A glycine just past the end of a helix is the most distinctive residue of this site on the large ribosomal subunit protein uL18 of Acholeplasma laidlawii. Having no side chain, it leaves the backbone accessible between a leucine and an isoleucine. The binder is a nanobody, numbered sequentially along its chain. All structures and outcomes here are computed, and no experiment has checked whether binding shifts in the predicted direction.

Target sequence: MINKKSSNETRQKRHLRIRKHVIGTPDRPRLNVFRSNTAIYVQIINDETHNTLTSANTKELKVGANIEGAAALGKAVAEQALKLGITKVVFDRGGYLYHGRIKALADAARAAGLEF

Starting nanobody: QVQLQESGGGLVQAGGSLRLSCAASGRTSSVNVYGWFRQAPGKEREFVATINRSGSYTYYTDSVKGRFTISRDNAKNTVYLQMNSLKPDDTAVYYCAALVSPGRPVDEVNSYNYWGQGTQVTVSS

A model of the two together, with the target as the first chain:
């Protein structure tokens, strides 16, 4: 038996605390990460208009939800963002620890040219 | 408010090189992307190349890849377009442009907020 409700609820509570201090603006939109059991999802969001400017996920890229797939995802979303004149973002790790797949995604996005 | 001034245009033989400069002044800290566009007689203004604020991202239209290089010097607030292996088809007025509002495609004319006056490049055969 697993305590699946407690684990996801704990992450969501951490994310709410982070969101109090991580706010995207039109000049510096928010790069948000969400991880399911089978995929990693990213969005770049203008928090003032509540619009998603671009998004990507590992399923669309046909890569795994692992470290290598997270890096591919970070590169892909960064390239999409740069083509839309988005150069600076604020990174929202979504209540996840900055480690493993989340770190790989962030490192690849930086290497592709996003600033955060 | 951003002001852009192009220079470096002129007449050059096919196969030659030119370096265009774009001096930016005013509120340049608000600029996310600089771009070069060109307009040949009787044609619409078309995208050539773009560079982001840090210089970490550049993007080129297919017809100039490998021949043109966009760069910038932050200390001088100047953007450059090094044009090598010039062809008669490169003849156009070249415009420097600045994109302030993120979320707009970098290769579209309507994305750019500020424009220079243009500099003529003529490539003879």
């Amino acid at each position: 038996m697993i305590n699946k409700k407690s684990s996801n609820e704990t992450r969501q509570k951490r994310h709410l605390r982070i969101r109090k201090h991580v706010i995207g603006t039109p000049d510096r939109p928010r790069l948000n990460v969400f991880r399911s059991n089978t995929a990693i999802y990213v969005q770049i969001i203008n928090d003032e208009t509540h619009n998603t400017l671009t998004s990507a996920n590992t399923k669309e890229l046909k890569v795994g939800a692992n470290i290598e797939g997270a890096a591919a995802l970070g590169k892909a979303v960064a390239e999409q963002a740069l083509k839309l004149g988005i150069t600076k973002v604020v990174f929202d790790r979504g209540g996840y620890l900055y480690h493993g797949r989340i770190k790989a995604l962030a490192d690849a996005a930086r290497a592709a040219g996003l600033e955060f | 408010q951003v002001q852009l001034q192009e220079s470096g245009g002129g007449l050059v033989q096919a196969g030659g090189s030119l370096r265009l400069s774009c001096a930016a002044s005013g509120r340049t800290s608000s600029v996310n992307v600089y771009g070069w566009f060109r307009q040949a007689p009787g044609k619409e203004r078309e995208f050539v190349a773009t560079i982001n604020r840090s210089g970490s991202y550049t993007y080129y239209t297919d017809s100039v890849k490998g021949r043109f290089t966009i760069s910038r010097d932050n200390a001088k607030n100047t953007v450059y377009l090094q044009m090598n292996s010039l062809k008669p088809d490169d003849t156009a007025v070249y415009y420097c442009a600045a994109l302030v509002s993120p979320g707009r495609p970098v290769d579209e004319v309507n994305s750019y907020n500020y424009w220079g006056q243009g500099t003529q490049v003529t490539v003879s055969s």

In the starting model, the nanobody's CDR3 loop follows target residues Lys83 to Gly85, hydrogen bonding backbone to backbone. CDR1 meets target Gly85 and Thr87, while CDR2 reaches Leu82, Thr87, Gly113 and Glu115. Each candidate is made from and compared with the reference, the best design so far, and every edit is to the nanobody.

## Candidate 1: positions 54 and 102

With Ser54Gln/Pro102Tyr, the modelled interface deteriorates sharply. In the reference, Ser54 in CDR2 hydrogen bonds to target Glu115, and Pro102 in CDR3 rests against target Asp27 and Ile86. The candidate has no reliable binding pose. Both replacements are larger, so crowding is plausible at either position.

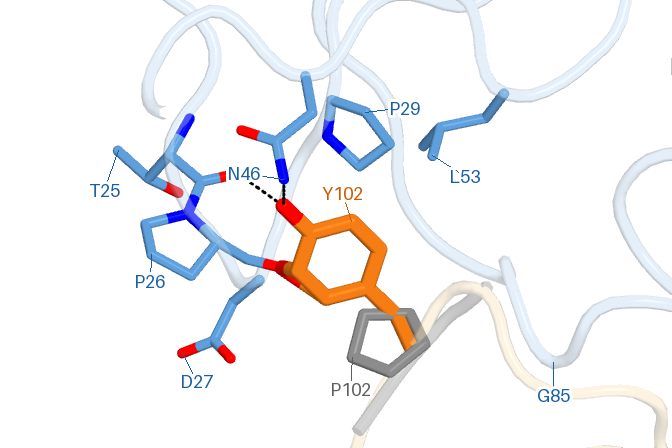
Pro102Tyr near target Pro26, Asp27, Pro29 and Gly85, with the old side chain gray, the new one orange and target residues blue. Dashes in these pictures mark polar contacts in a single prediction; a bond that most other predictions lack is treated as absent in the text.

## Candidate 2: positions 102 and 106

Pro102Gln/Val106Ile leaves the modelled interface essentially unchanged, and the reference stays. Gln102 hydrogen bonds to the target backbone at Pro26, Asp27 and Thr87 and lies against Gly85 and Ile86. Also in CDR3, Ile106 keeps valine's packing and backbone bond with target Lys83 and adds Leu82. The new polar bonds may only repay the cost of stripping water from the glutamine.

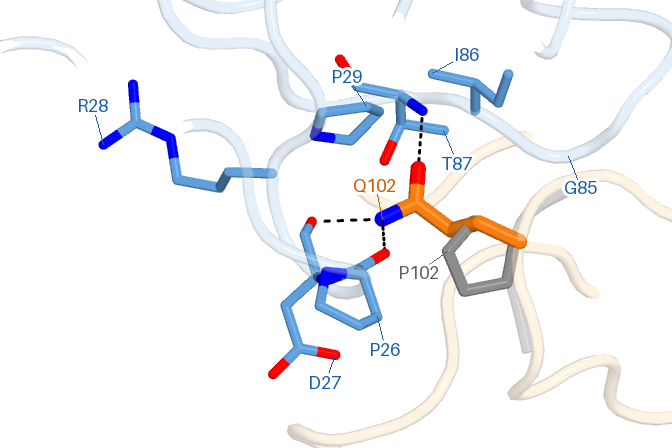
Pro102Gln among target Pro26, Asp27, Gly85, Ile86 and Thr87.

## Candidate 3: positions 56, 57 and 106

The modelled interface deteriorates severely with Ser56Gly/Tyr57Phe/Val106Lys. No dependable pose remains. In CDR2, glycine removes the hydroxyl of Ser56, which bonded to the backbone of target Gly113, while phenylalanine keeps the ring that met target Leu82. Lys106 puts a positive charge where valine lay against target Lys83, so repulsion may contribute.

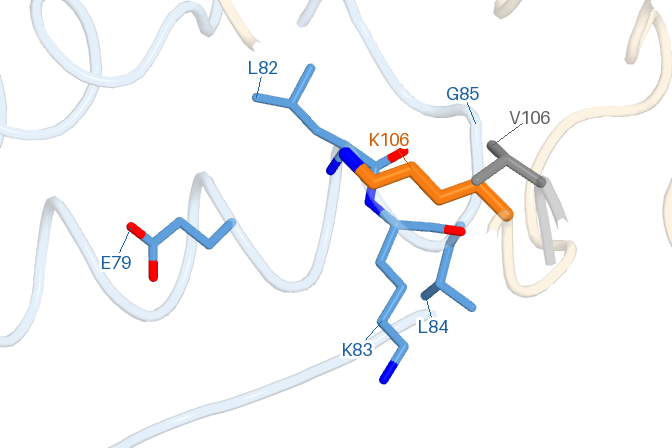
Val106Lys beside target Leu82, Lys83 and Leu84.

## Candidate 4: positions 57 and 102

Tyr57Val/Pro102Met makes the modelled interface deteriorate greatly. Valine lacks the ring that covered target Leu82, and methionine swaps a compact proline beside target Asp27 and Ile86 for a long, flexible chain. Either could explain why the nanobody finds no settled position.

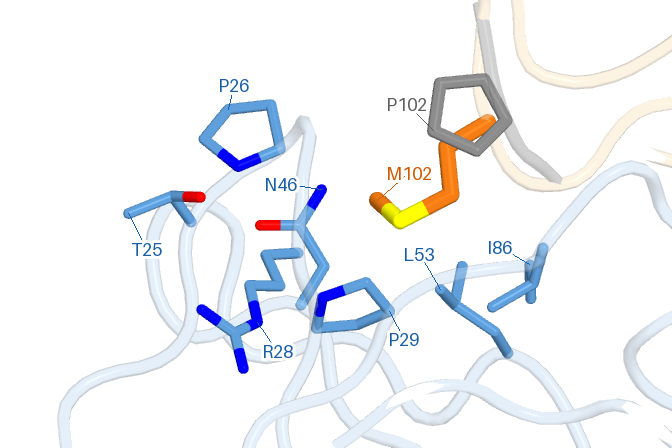
Pro102Met near target Pro26, Pro29, Leu53 and Ile86.

## Candidate 5: positions 33, 54 and 102

For Val33Thr/Ser54Asp/Pro102Asp, the result is a steep deterioration of the modelled interface. The complex cannot be placed with confidence. Threonine adds polarity where Val33 in CDR1 covered target Gly85. The aspartates replace residues touching target Glu115 and Asp27, suggesting repulsion between negative charges.

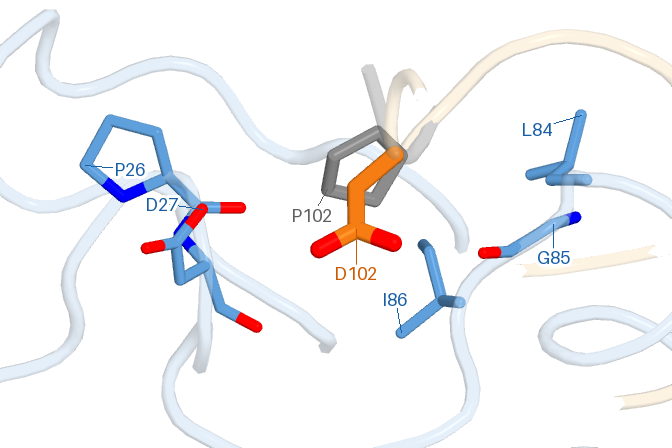
Pro102Asp near target Asp27, Gly85 and Ile86.

## Candidate 6: positions 32, 103 and 104

Under Asn32Arg/Gly103Tyr/Arg104Ile, the modelled interface deteriorates markedly. In the reference, Asn32 in CDR1 bonds to target Thr87, while the CDR3 backbone bonds to target Leu84 through Gly103 and to Leu84 and Gly85 through Arg104. No credible pose survives. Glycine permits close approach and unusual backbone angles, which tyrosine may prevent, though the other edits could share responsibility.

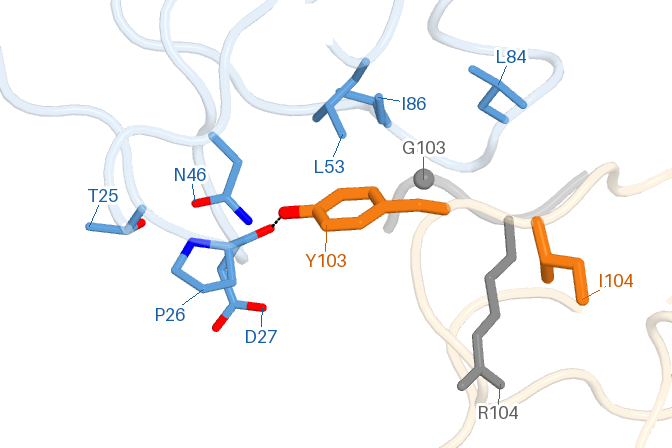
Gly103Tyr and Arg104Ile with target Pro26, Asp27, Leu53 and Leu84.

## Candidate 7: positions 52 and 102

Asn52Asp/Pro102Leu brings a large deterioration in the modelled interface. Asn52 in CDR2 lay against target Thr87, and aspartate introduces a charge there that may be costly to bury. Leucine seems chemically suited to target Ile86, which proline touched, but without a trustworthy pose its fit cannot be judged.

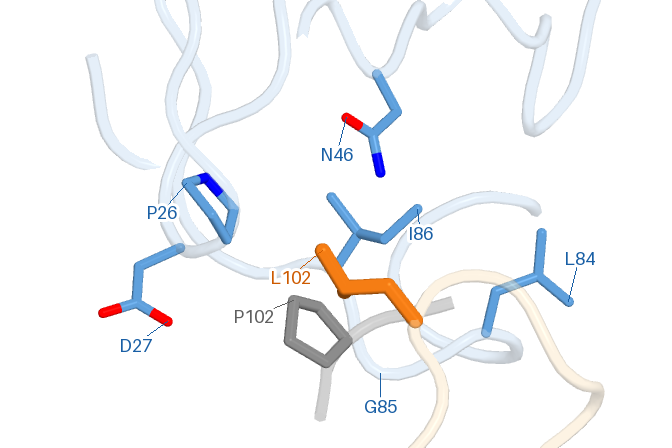
Pro102Leu near target Pro26, Asp27, Gly85 and Ile86.

## Candidate 8: positions 104 and 105

With Arg104Tyr/Pro105Ile, the modelled interface deteriorates badly. The pose becomes uncertain. Arg104 held target Leu84 and Gly85 through its backbone, and Pro105 leaned on Leu84. Proline restricts backbone rotation, so its removal may loosen the CDR3 segment that makes these bonds.

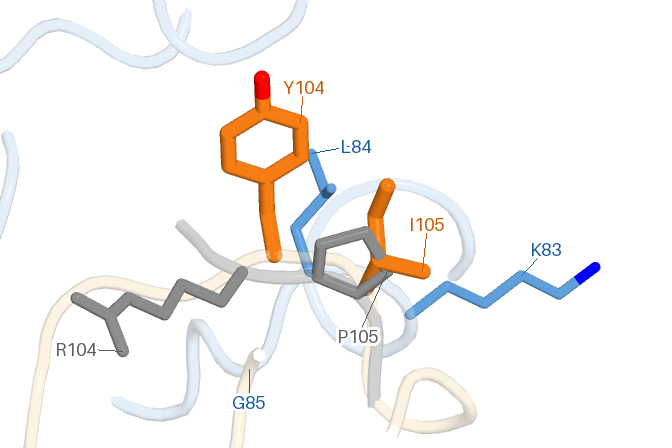
Arg104Tyr and Pro105Ile laid onto the reference pose, beside target Lys83, Leu84 and Gly85.

## Candidate 9: positions 32 and 106

The modelled interface deteriorates heavily after Asn32Ser/Val106Pro. No convincing arrangement emerges. Serine may be too short for the bond Asn32 made to target Thr87. Proline has no backbone amide hydrogen to donate, which could break the link between position 106 and target Lys83.

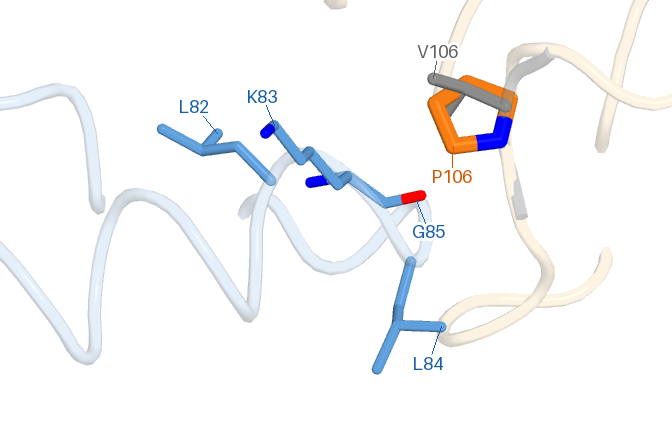
Val106Pro laid onto the reference pose, beside target Leu82, Lys83 and Leu84.

## Candidate 10: positions 56 and 104

Ser56Thr/Arg104Tyr holds the modelled interface about level, and neither edit is adopted. Threonine retains a hydroxyl and the bond to the backbone of target Gly113. Tyr104 keeps the backbone bond to target Leu84, though not to Gly85. Its tolerance here points to Pro105Ile, alone or in combination, as the trouble in candidate 8.

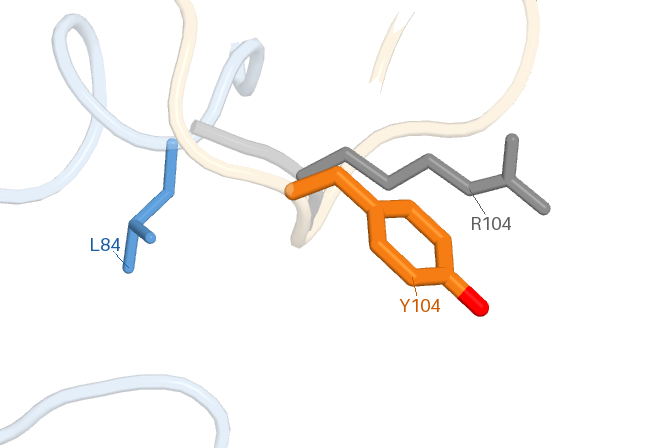
Arg104Tyr next to target Leu84.

## Candidate 11: positions 32, 56 and 105

Asn32Ser/Ser56Ala/Pro105Asp causes the modelled interface to deteriorate sharply. The edits alter the residues that bonded to target Thr87 and Gly113 and put a charge where proline met the nonpolar target Leu84. The pose is again unreliable, consistent with a need for Pro105 or the hydroxyl at 56, although neither is isolated.

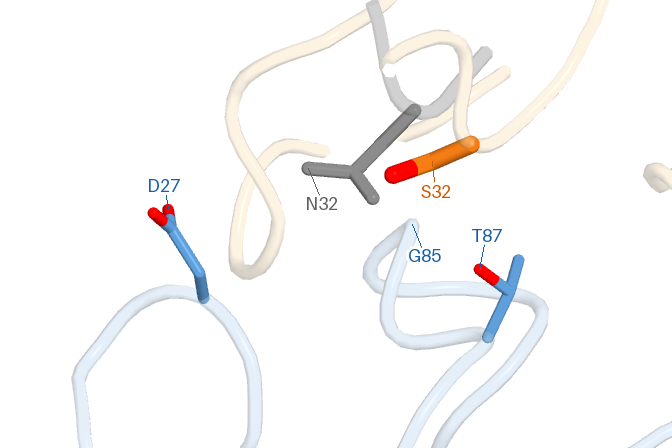
Asn32Ser near target Asp27, Gly85 and Thr87.

## Candidate 12: positions 101 and 102

The modelled interface neither improves nor deteriorates appreciably with Ser101Gly/Pro102Val, so the reference is kept. In CDR3, Gly101 grazes target Gly85, whereas serine had no lasting contact. Val102 keeps target Ile86 and exchanges Asp27 for Gly85. Elsewhere, Asn32 loses its bond to target Thr87, and Arg104 its backbone bonds to target Leu84 and Gly85. Valine's compact, nonpolar packing may offset these losses.

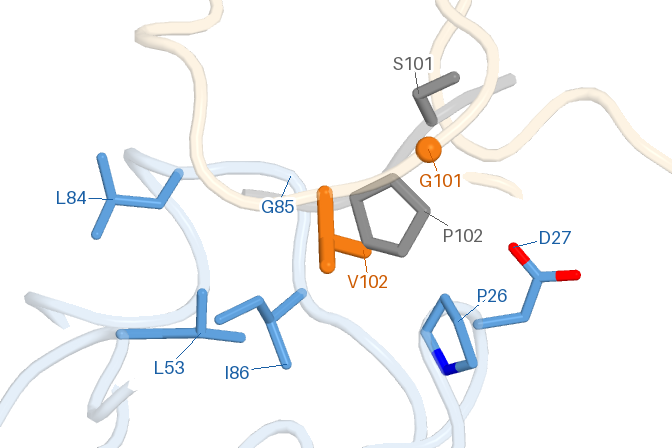
Pro102Val and Ser101Gly with target Asp27, Leu84, Gly85 and Ile86.

## Candidate 13: positions 57 and 102

With Tyr57Phe/Pro102Ile, the modelled interface improves, and this candidate becomes the reference. Ile102 packs against target Pro29, Gly85 and Ile86, where proline met Asp27 and Ile86. Phe57 keeps target Leu82 and adds Lys83, which Tyr59 in CDR2 now also meets. The bonds from Asn32 to target Thr87 and from Arg104 to target Gly85 disappear.

Broader nonpolar packing seems to outweigh them, although the credit cannot be divided between the edits. Isoleucine, like valine, branches next to the backbone, and may fit here better than leucine or methionine.

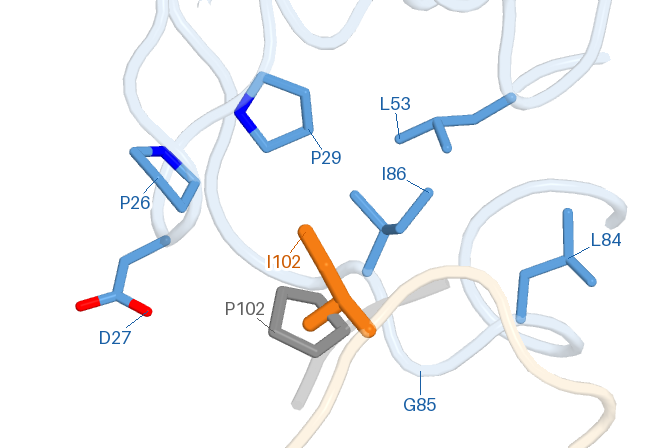
Pro102Ile among target Pro26, Pro29, Gly85 and Ile86.

## Candidate 14: positions 59, 102 and 103

Tyr59Phe/Ile102Phe/Gly103Gln produces a severe deterioration of the modelled interface. No pose can be trusted. Position 59, against target Lys83, loses only a hydroxyl. The CDR3 edits add bulk where Ile102 nestled by target Pro29 and Ile86 and where Gly103 bonded to target Leu84. As in candidates 1 and 6, space may be limiting.

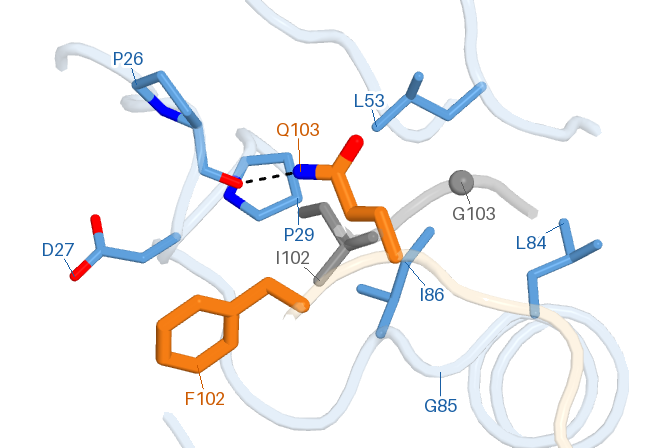
Ile102Phe and Gly103Gln near target Pro29, Leu84, Gly85 and Ile86.

## Candidate 15: positions 52 and 106

The modelled interface improves with Asn52His/Val106Ile, and both edits are carried forward. In the current reference, Asn52 hydrogen bonds to target Thr87. Histidine keeps that bond, adds one to the backbone of target Leu82, and lays its ring against Leu82 and Gly85. Ile106 repeats valine's contacts with target Lys83 and Leu84, while Ser54 loses its bond to target Glu115. Histidine, able to both bond and pack, is the likelier source of the gain, though it is not tested alone.

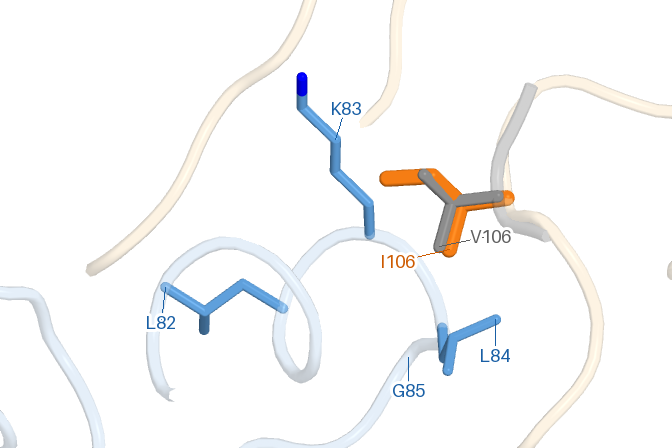
Val106Ile beside target Leu82, Lys83 and Leu84.

## Candidate 16: positions 56 and 104

After Ser56Ala/Arg104Phe, the modelled interface deteriorates greatly. This candidate still has a defined pose. Ala56 gives up serine's faint contact with target Gly113. Phe104 makes a backbone bond to target Leu84, which arginine now only brushed, but Ile106 loses its packing on that leucine. These modest changes do not explain so large a decline, although every candidate lacking a hydroxyl at 56 has fared poorly.

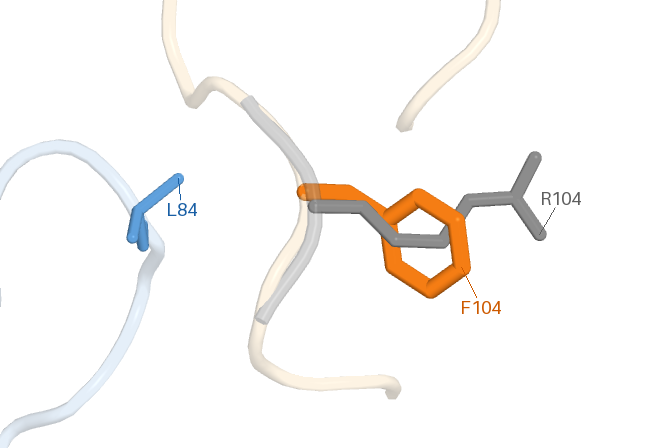
Arg104Phe next to target Leu84.

## Candidate 17: positions 32, 56 and 99

Asn32Pro/Ser56Thr/Leu99Met improves the modelled interface and gives a new reference. Pro32 has no persistent contact, where asparagine grazed target Gly85. Thr56 lightly touches target Glu115 instead of Gly113, and Met99 in CDR3 just reaches target Leu84 and Gly85, which leucine did not. The nanobody's Arg53 also no longer lies close to target Lys88. Relief of that repulsion, or a CDR1 stiffened by proline, could help, but the direct contacts explain little.

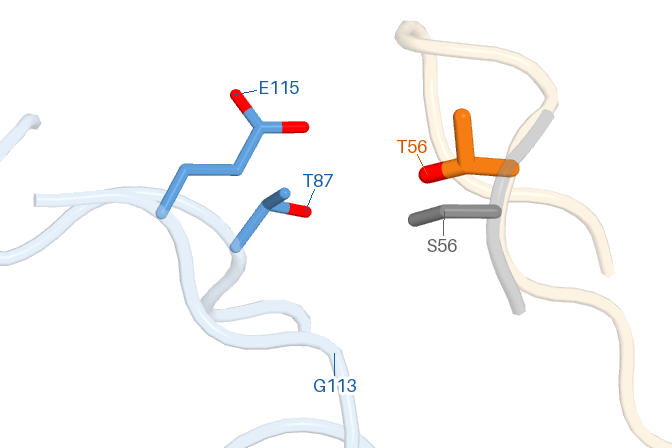
Ser56Thr near target Thr87, Gly113 and Glu115.

## Candidate 18: positions 31 and 111

With Val31Thr/Ser111Ala, the modelled interface stays much as it is, and the reference stands. Neither position 31 in CDR1 nor position 111 in CDR3 holds a contact with the target, before or after. Small changes in polarity probably matter little there.

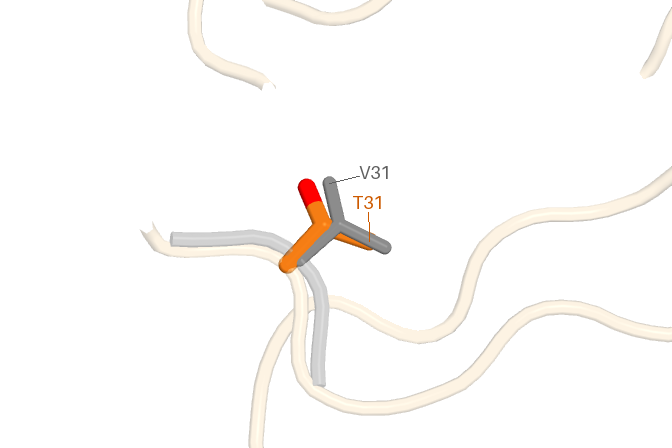
Val31Thr, with no target residue close enough to be drawn.

## What the site asks of a binder

The best design is candidate 17, which differs from the start by Asn32Pro/Asn52His/Ser56Thr/Tyr57Phe/Leu99Met/Pro102Ile/Val106Ile. Its modelled interface is greatly improved over the starting one, although the prediction is only moderately confident.

Final nanobody: QVQLQESGGGLVQAGGSLRLSCAASGRTSSVPVYGWFRQAPGKEREFVATIHRSGTFTYYTDSVKGRFTISRDNAKNTVYLQMNSLKPDDTAVYYCAAMVSIGRPIDEVNSYNYWGQGTQVTVSS

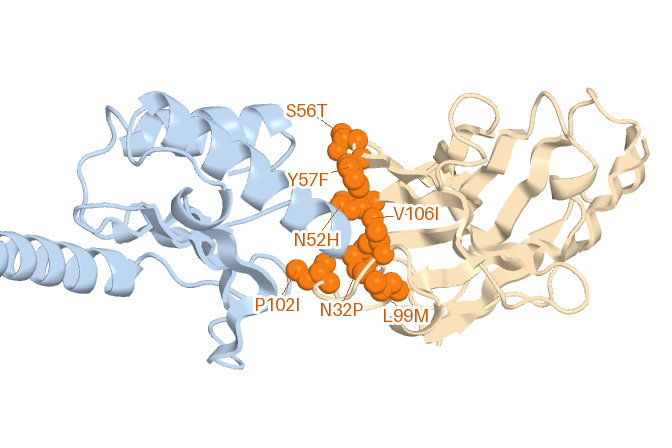
The whole final complex, with the target pale blue, the nanobody pale orange and side chains that differ from the start as orange spheres.

The predictions favor a binder that wraps target Leu82 to Thr87 with nonpolar packing and backbone hydrogen bonds. At nanobody position 102 they favor isoleucine, lying against target Pro26, Asp27, Pro29, Gly85 and Ile86, with proline, valine and glutamine tolerated. Glycine at 103 and valine or isoleucine at 106 supply the backbone bonds to target Leu84 and Lys83, with proline retained at 105. Histidine at 52 bridges target Leu82 and Thr87, Val33 covers target Gly85, and aromatic rings at 57 and 59 meet target Leu82 and Lys83. Serine or threonine is preferred at 56.

Because edits always come in groups, the cautions are inferences. The predictions disfavor aromatic residues, leucine, methionine or aspartate at 102, a bulky side chain at 103, replacing Pro105, lysine or proline at 106, and removing the hydroxyl at 56. They also argue against placing like charges next to target Asp27, Lys83 or Glu115.